The target was an RNA 2',3'-cyclic phosphodiesterase from Geobacteraceae: MYRLFVAIDLPDEIKKAVADMRSDLPGAHWVAAEQIHLTLRFIGEVDDQLFAQIKDVLANVTGRPLRLALTGIGHFPPGKHARVLWVGMETNEELLELQRHVELALINTGIAPEERRFSPHITIARMKDIQETRVVAFEEKHREFITPSFPVDAFHLYSSTLSREGAIHKREATYSLAVKAK

The starting design was a 73-residue minibinder: MKIVFDDEFPNALLDLAEGNVFDLLDYYNDVLEEEEDDEEFADTENGKEFKEYFKKFFKRYQGEELFKEYLEQ

Predicted starting complex, target first:
Amino acid sequence: MYRLFVAIDLPDEIKKAVADMRSDLPGAHWVAAEQIHLTLRFIGEVDDQLFAQIKDVLANVTGRPLRLALTGIGHFPPGKHARVLWVGMETNEELLELQRHVELALINTGIAPEERRFSPHITIARMKDIQETRVVAFEEKHREFITPSFPVDAFHLYSSTLSREGAIHKREATYSLAVKAK
Amino acid sequence: MKIVFDDEFPNALLDLAEGNVFDLLDYYNDVLEEEEDDEEFADTENGKEFKEYFKKFFKRYQGEELFKEYLEQ
Repeated sequence: MYRLFVAIDLPDEIKKAVADMRSDLPGAHWVAAEQIHLTLRFIGEVDDQLFAQIKDVLANVTGRPLRLALTGIGHFPPGKHARVLWVGMETNEELLELQRHVELALINTGIAPEERRFSPHITIARMKDIQETRVVAFEEKHREFITPSFPVDAFHLYSSTLSREGAIHKREATYSLAVKAK
Repeated sequence: MKIVFDDEFPNALLDLAEGNVFDLLDYYNDVLEEEEDDEEFADTENGKEFKEYFKKFFKRYQGEELFKEYLEQ
């Protein structure tokens, strides 16, 4: 059994810029810098046969290299149950197109279509028992957060393993954003 | 309840599921334990709809064995 997700990696300087926003926010569990990423699709648990099929179909996804810039801070869900603190990004049509192609490829393996609209974001913390007013104050403090534009020339298939120290991510495959390759 | 049906709620569930199954379960229980004036959210129509949505979501992303272990009903 594999627990899979498809993601884009961020350059180290971008991950550092995101991680530098860490502050004393009781109830926040900050994502480790090496685990900061942009999820294109969380797949969940699959067997070995479906894993092999997923790896193969993702190789046929095409797309051009693209550039992103992170900006904005928010949380999911709104209200008193705020659980996820995230950084947003500038609207990018190439990113949306890439995500759509990834989704279509995964559907061809028999994975059910994602019911929600893709909402690009970078998770920076997960929270428990935190007042919304504290979350909003953090967001206001960082409301002008922005990164320089950075290149994205690949996406990856990751597996996730729960350990005593949290999730461990393993890169199972890498796919170039260039002219289609076999 | 609007939380169940807007993009923010599914985004929260997917992100928590990607992270830690116990954080996902804690969120579920916290939502169900909410009280509106006269009754617990779990007993409202929106609460029943939330339970059904969450059960389908959990089976889809966490699998049948974890579903049986943690959500038995």

The site on the target combined strand residues, including Arg3, Thr39, Phe42, Phe76, Arg83, Val84, Thr123 and Arg126, with loops carrying Pro77, Arg116, His121 and Lys128. It offered nonpolar patches among many positive charges, and the binder met it with three helices. All structures and binding outcomes here were predicted by computer rather than measured.

The first mutant was N11H/D15Q. Binder Asn11 had touched the target's Phe76 and hydrogen-bonded to Arg116, while binder Asp15 had hydrogen-bonded to His121 and Thr123 and formed a salt bridge with Arg126. The predicted result was a loss of binding relative to the starting design. His11 reached the backbone of Arg117 instead, and Gln15 lacked the salt bridge and the bonds to His121 and Thr123. Removing a charge from that polar network was a plausible cause.

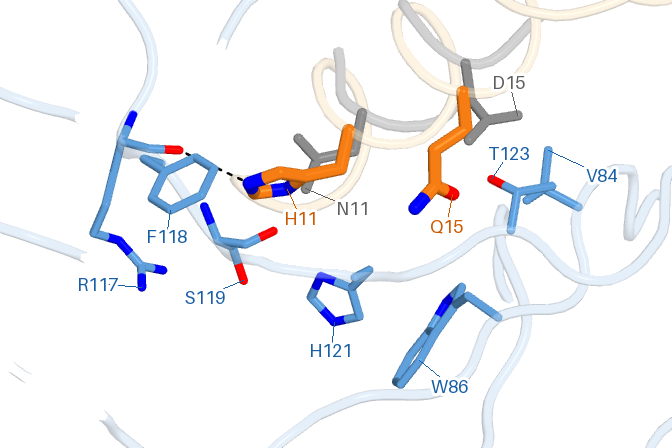
N11H/D15Q near target Arg117, His121 and Thr123, with old side chains gray, new ones orange and target residues blue. These views use one predicted model apiece and draw its polar contacts as dashes; a bond that most other predictions lack is treated as absent in the text.

L14H/Y27H replaced a leucine lying against the target's Arg116 and a tyrosine against its Pro77 and Arg83. Predicted affinity stayed about level, and the starting design was kept. Both histidines preserved those contacts, and His14 added a hydrogen bond to Arg116. A flat polar ring seemed an adequate substitute at both positions.

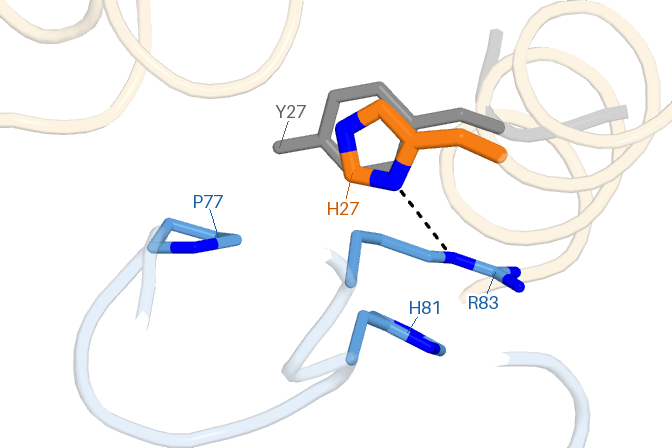
Y27H beside target Pro77, His81 and Arg83.

In A12T/E18F, the old alanine had touched the target's Phe76 and Pro77, and the glutamate had hydrogen-bonded to its Thr39 and rested on Phe42. The mutant was expected to hold the target far more loosely than the starting design. No reliable placement emerged, so its contacts could not be read. Phenylalanine could not have made the glutamate's side-chain hydrogen bond, which may have contributed.

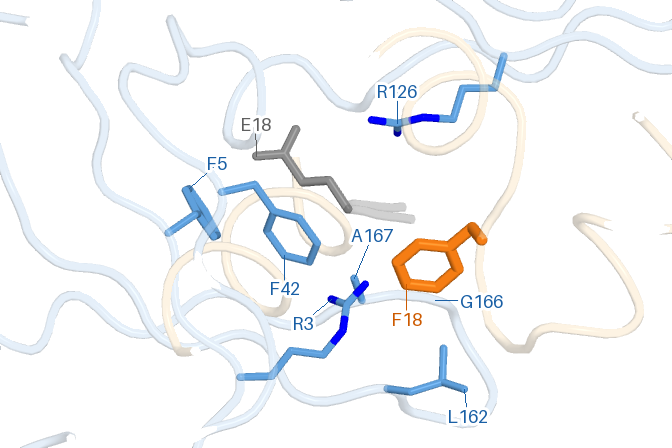
E18F laid onto the earlier design's pose, near target Arg3, Phe5, Phe42 and Arg126.

A12F/V21E changed the same alanine and a valine with no consistent target contact. The binder was predicted to bind more tightly, and this became the best design so far. Phe12 kept the target's Phe76 and Pro77 and also reached Arg83 and Val84, while Glu21 made a backbone hydrogen bond with target Ser163. The large ring probably covered a patch that alanine had left exposed, although either mutation could have helped.

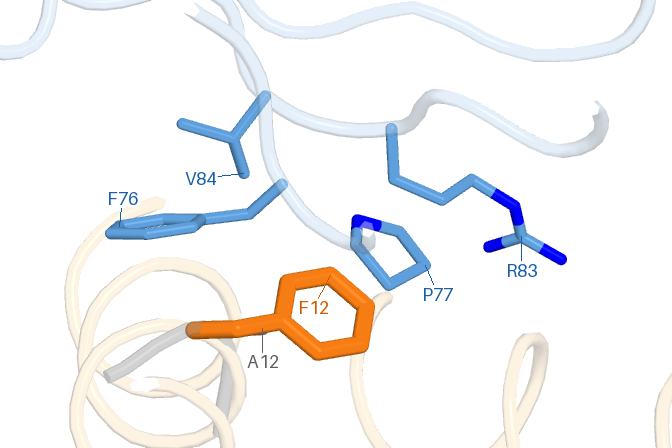
A12F among target Phe76, Pro77, Arg83 and Val84.

P10M/D15E altered a proline resting on the target's Arg116 and the aspartate linked to its His121, Thr123 and Arg126. The pair sharply reduced predicted binding, and the complex could not be modelled with confidence. Glutamate retained the charge, so its extra length may have been a poor fit, but the loss of proline could also have been responsible.

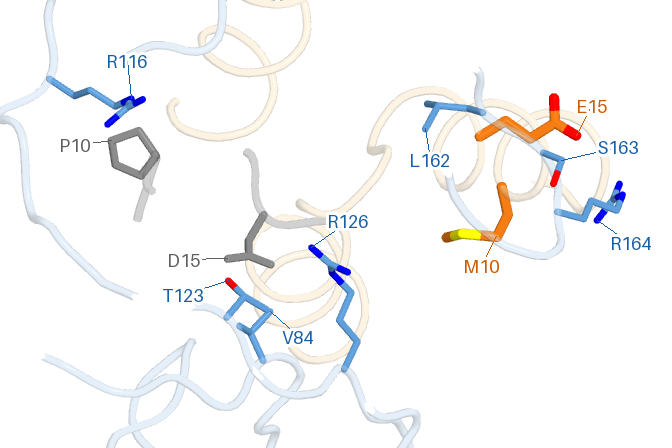
P10M/D15E laid onto the earlier design's pose, near target Arg116, Thr123 and Arg126.

In I3F/D23Y, the isoleucine had made no lasting target contact, and the aspartate had only grazed the target's Arg83 and Arg126. The computed result was a gain over the best design so far, and both mutations were carried forward. Binder Phe3 still had no regular partner, but Tyr23 lay against target Arg126 and hydrogen-bonded to His29. Aromatic rings pair well with arginine's flat, charged end, making the tyrosine the likelier contributor.

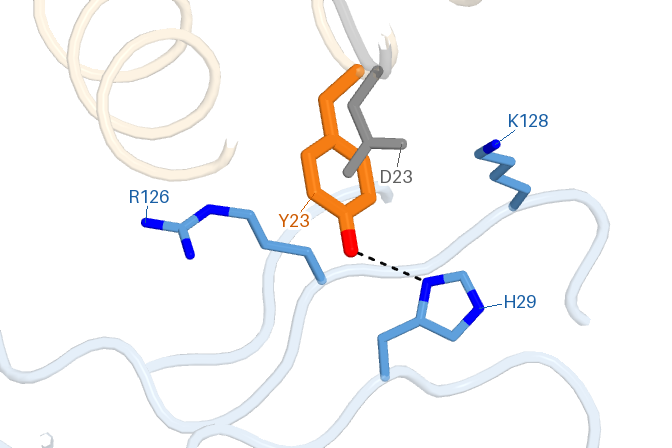
D23Y beside target His29, Arg126 and Lys128.

E18D/R60E came next. Binder Glu18 now hydrogen-bonded to the target's His37 and Thr39, and binder Arg60 sat near a like charge, target Arg41. Predicted affinity fell steeply. Asp18 left its predecessor's partners for target His169, and Glu60 made no persistent contact, so reversing the charge brought no salt bridge. Aspartate was probably too short to bond where glutamate had.

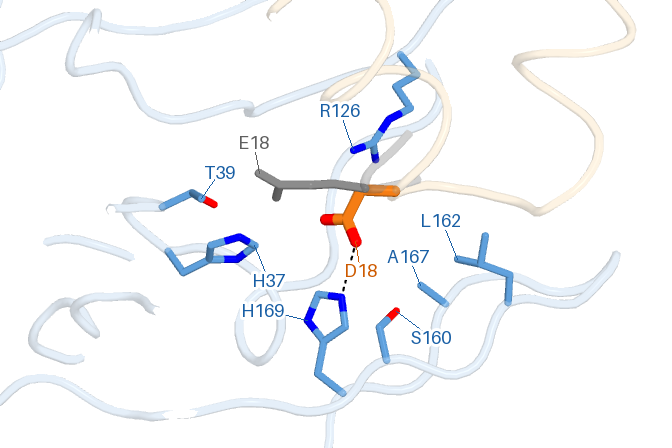
E18D near target His37, Thr39 and His169.

N46Q/Q62F changed an asparagine with no regular target partner and a glutamine that only brushed the target's Arg3 and Glu45. The mutant was predicted to hold on more tightly and became the best design so far, against which further mutants were compared. Gln46 stayed clear of the target, while Phe62 settled against its Arg3 and Phe42. Binder Glu21 and Asp26 also gained salt bridges to target Arg3 and Arg83, respectively. The added aromatic contact offered a likely, though unisolated, explanation.

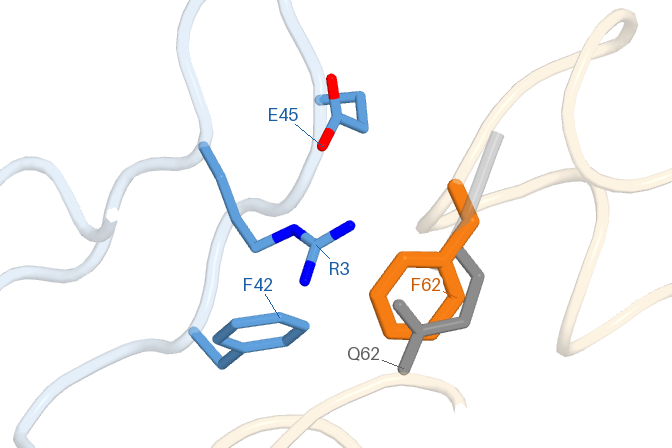
Q62F beside target Arg3, Phe42 and Glu45.

F3I/A17R restored the isoleucine at a position without steady contacts and replaced an alanine touching the target's Phe42. Binding was expected to be far looser, and no dependable pose was found. A long, positive side chain may have been hard to accommodate between the binder and the target's Phe42 and Arg3.

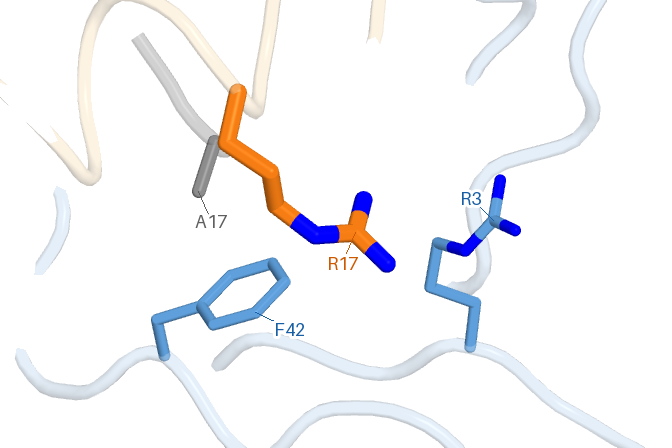
A17R near target Arg3 and Phe42.

A17L/E18I changed that alanine again, along with the glutamate bonded to the target's His37 and Thr39. Together they greatly reduced predicted binding. Both new side chains touched target Phe42, but Ile18 could not supply the hydrogen bonds, and binder Asp15 lost its salt bridge to target Arg126. Nonpolar contact apparently did not compensate, and the larger Leu17 may have shifted the helix.

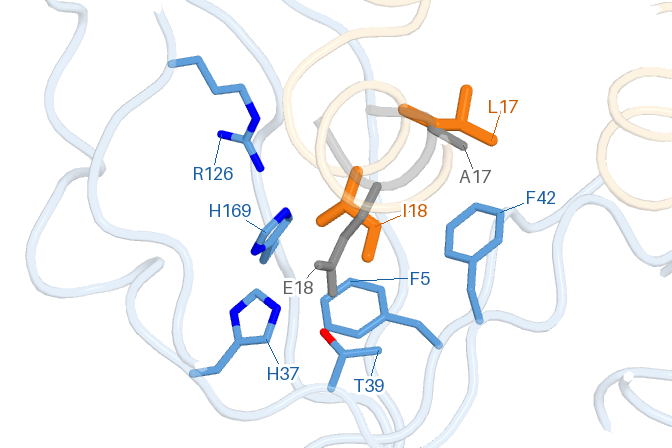
A17L/E18I near target His37, Thr39, Phe42 and Arg126.

In D6N/Y23H, the aspartate had only skimmed the target's Pro78, whereas the tyrosine had lain against its Arg126. The modelled result was a large loss. Asn6 made no stable contact, His23 hardly reached Arg126, and binder Asp15 again lost its salt bridge to that arginine. The smaller ring may have supported Arg126 less well.

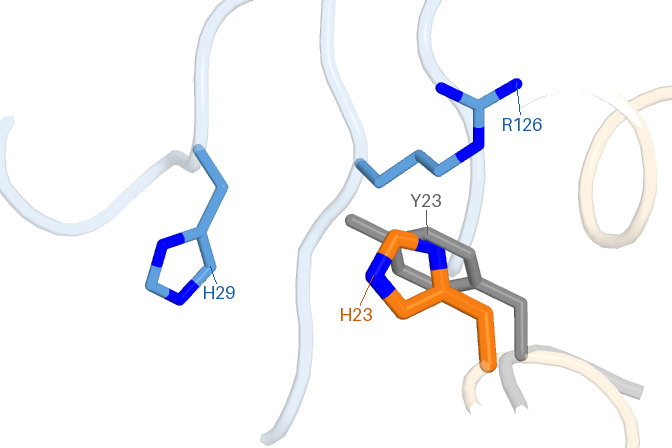
Y23H near target His29 and Arg126.

F12M/Y61H replaced the phenylalanine spanning the target's Phe76, Pro77, Arg83 and Val84, and a tyrosine that touched its Phe42 and hydrogen-bonded to Glu45 and Glu114. Predicted affinity dropped far below that of the best design so far. Met12 missed Val84. His61 kept the backbone bond to Glu45 but lost Glu114, and the binder's Asp15 and Asp26 each lost a salt bridge. Both positions may have needed the reach of the original rings.

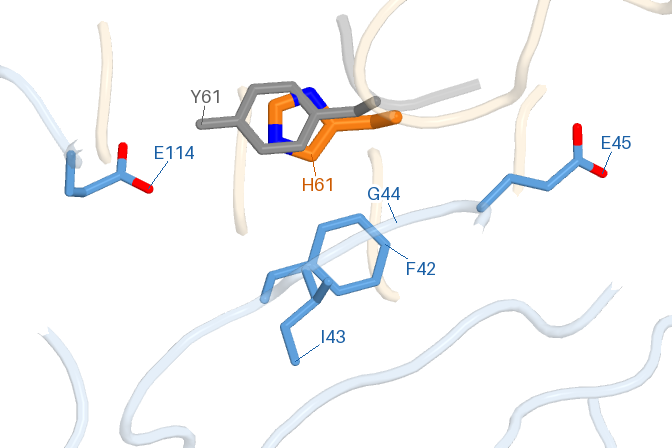
Y61H near target Phe42, Gly44, Glu45 and Glu114.

E8I/L16F changed a glutamate against the target's Phe76 and a leucine against its Val84. The binder was predicted to hold on much more loosely. Ile8 kept its contact, and Phe16 spread onto target Arg83 and Arg126, but their respective salt bridges with binder Asp26 and Asp15 disappeared. The added bulk probably disturbed those arginines.

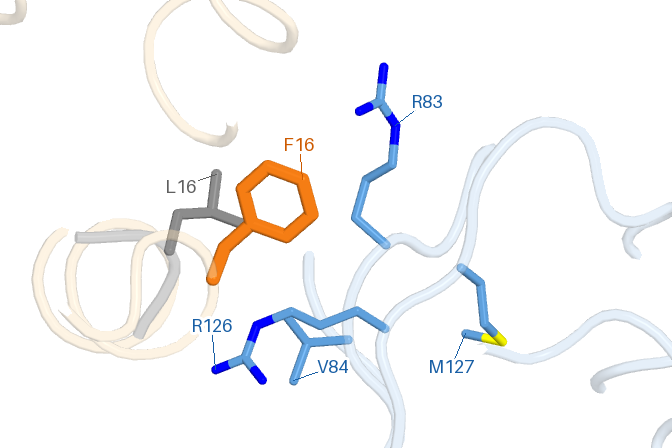
L16F among target Arg83, Val84 and Arg126.

In P10Q/Y27D, the proline had rested on the target's Arg116 and the tyrosine on its Arg83. Far weaker binding was predicted. Gln10 still touched Arg116, and Asp27 formed a salt bridge with Arg83 while binder Asp26 lost its own. The binder may have given up a useful ring only to exchange one ion pair for another.

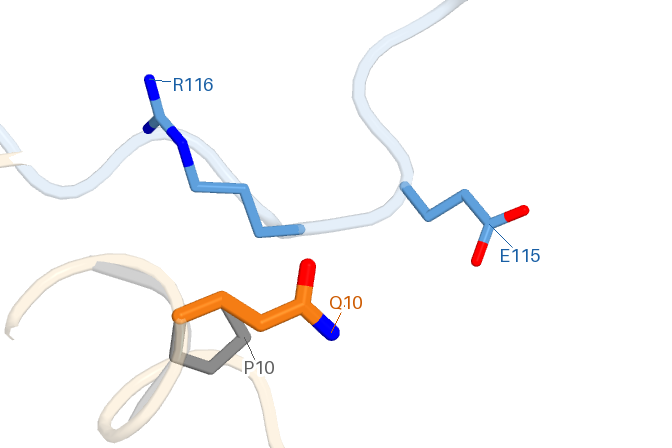
P10Q beside target Glu115 and Arg116.

N11E/G19Q replaced an asparagine hydrogen-bonded to the target's Arg116 and the backbone of Arg117, and a glycine just within reach of its Arg126. The pair reduced predicted binding. Glu11 formed a salt bridge with Arg116 but lacked the bond to Arg117, and Gln19 hydrogen-bonded to Arg126. These contacts looked favorable overall and did not readily explain the loss.

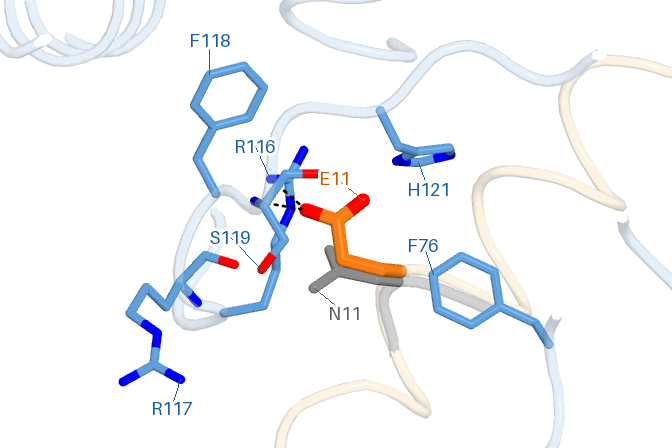
N11E near target Phe76, Arg116, Arg117 and Ser119.

F12E/Y23D put acids in place of the ring on the target's Phe76 and Val84 patch and the ring against its Arg126. The prediction was a large loss of binding. Glu12 retained only target Pro77, and Asp23 scarcely met Arg126. Despite the nearby arginines, neither acid formed a salt bridge, suggesting that aromatic surface mattered more here than opposite charge.

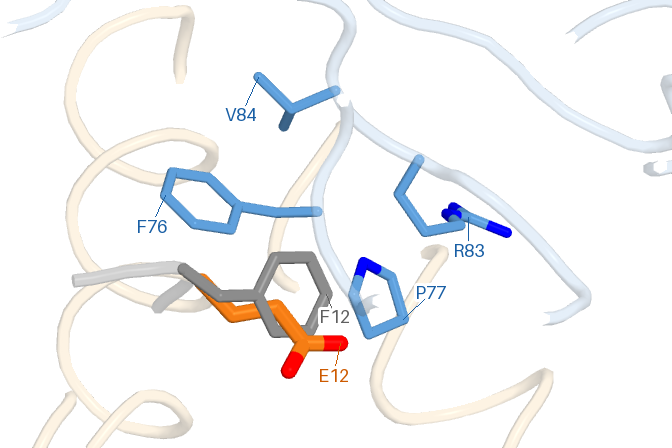
F12E near target Phe76, Pro77, Arg83 and Val84.

L16H/E18A changed the leucine on the target's Val84 and the glutamate bonded to its His37 and Thr39. Computed affinity fell sharply. His16 kept Val84 and hydrogen-bonded to Arg83, but Ala18 made only glancing contacts, and binder Asp15 lost its salt bridge to target Arg126. As with the other replacements of Glu18, the missing hydrogen bonds were a likely cause.

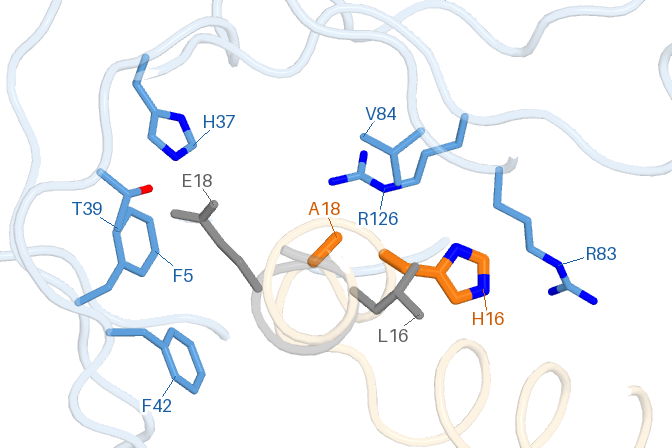
L16H/E18A near target His37, Thr39, Arg83 and Val84.

P10Q/D30E replaced the proline on the target's Arg116 and lengthened an aspartate salt-bridged to its Arg83. The mutant was expected to hold on about as tightly as the best design so far, which was retained. Gln10 and Glu30 kept those partners, although binder Asp26 lost its salt bridges. Since P10Q was tolerated here, Y27D was the likelier cause of the large loss in P10Q/Y27D.

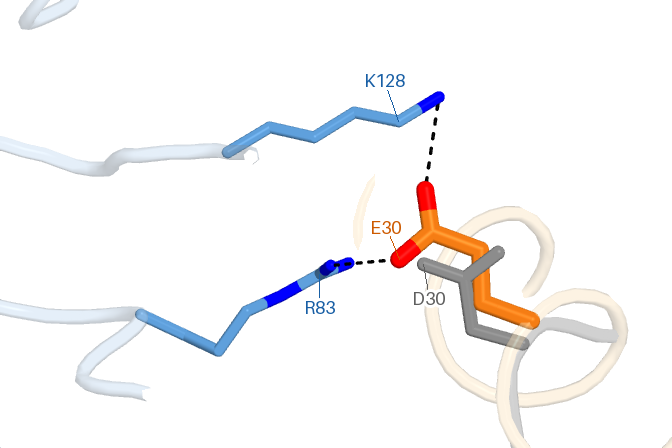
D30E near target Arg83 and Lys128.

The best design overall carried I3F/A12F/V21E/D23Y/N46Q/Q62F. It had a confidently modelled interface and was predicted to bind far better than the starting design.

Its sequence was: MKFVFDDEFPNFLLDLAEGNEFYLLDYYNDVLEEEEDDEEFADTEQGKEFKEYFKKFFKRYFGEELFKEYLEQ

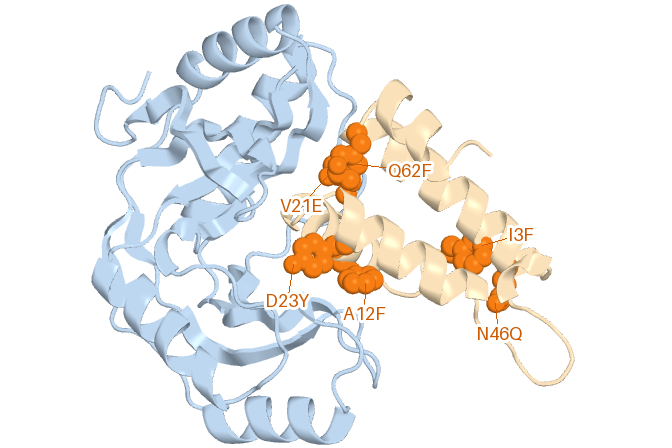
The whole final complex, with the target pale blue, the binder pale orange and side chains differing from the start as orange spheres.

Because mutations came in pairs, the preferences of single positions remained inferences. The predictions favored a polar core on the binder's first helix: Asp15 for the target's His121, Thr123 and Arg126, and Glu18 for its His37 and Thr39. Every mutant that changed either was predicted to bind worse, even when the charge was conserved. Nearby, they favored Asn11 toward target Arg116, leucine at position 16 against Val84, and a small alanine at 17 against Phe42.

Around that core, the predictions favored large aromatic side chains on the binder: Phe12 across the target's Phe76 and Val84 patch, Tyr23 on Arg126, a ring at 27 on Arg83, and Tyr61 and Phe62 around Phe42. Binder acids at 21, 26 and 30 supplied salt bridges to the target's Arg3, Arg83 and Lys128, while positions 10, 14 and 30 tolerated some substitution. The changes to avoid were trading those rings for acids, shrinking the rings at 12, 23 or 61, adding bulk at 16 or 17, and disturbing the pairing of binder Asp15 with target Arg126.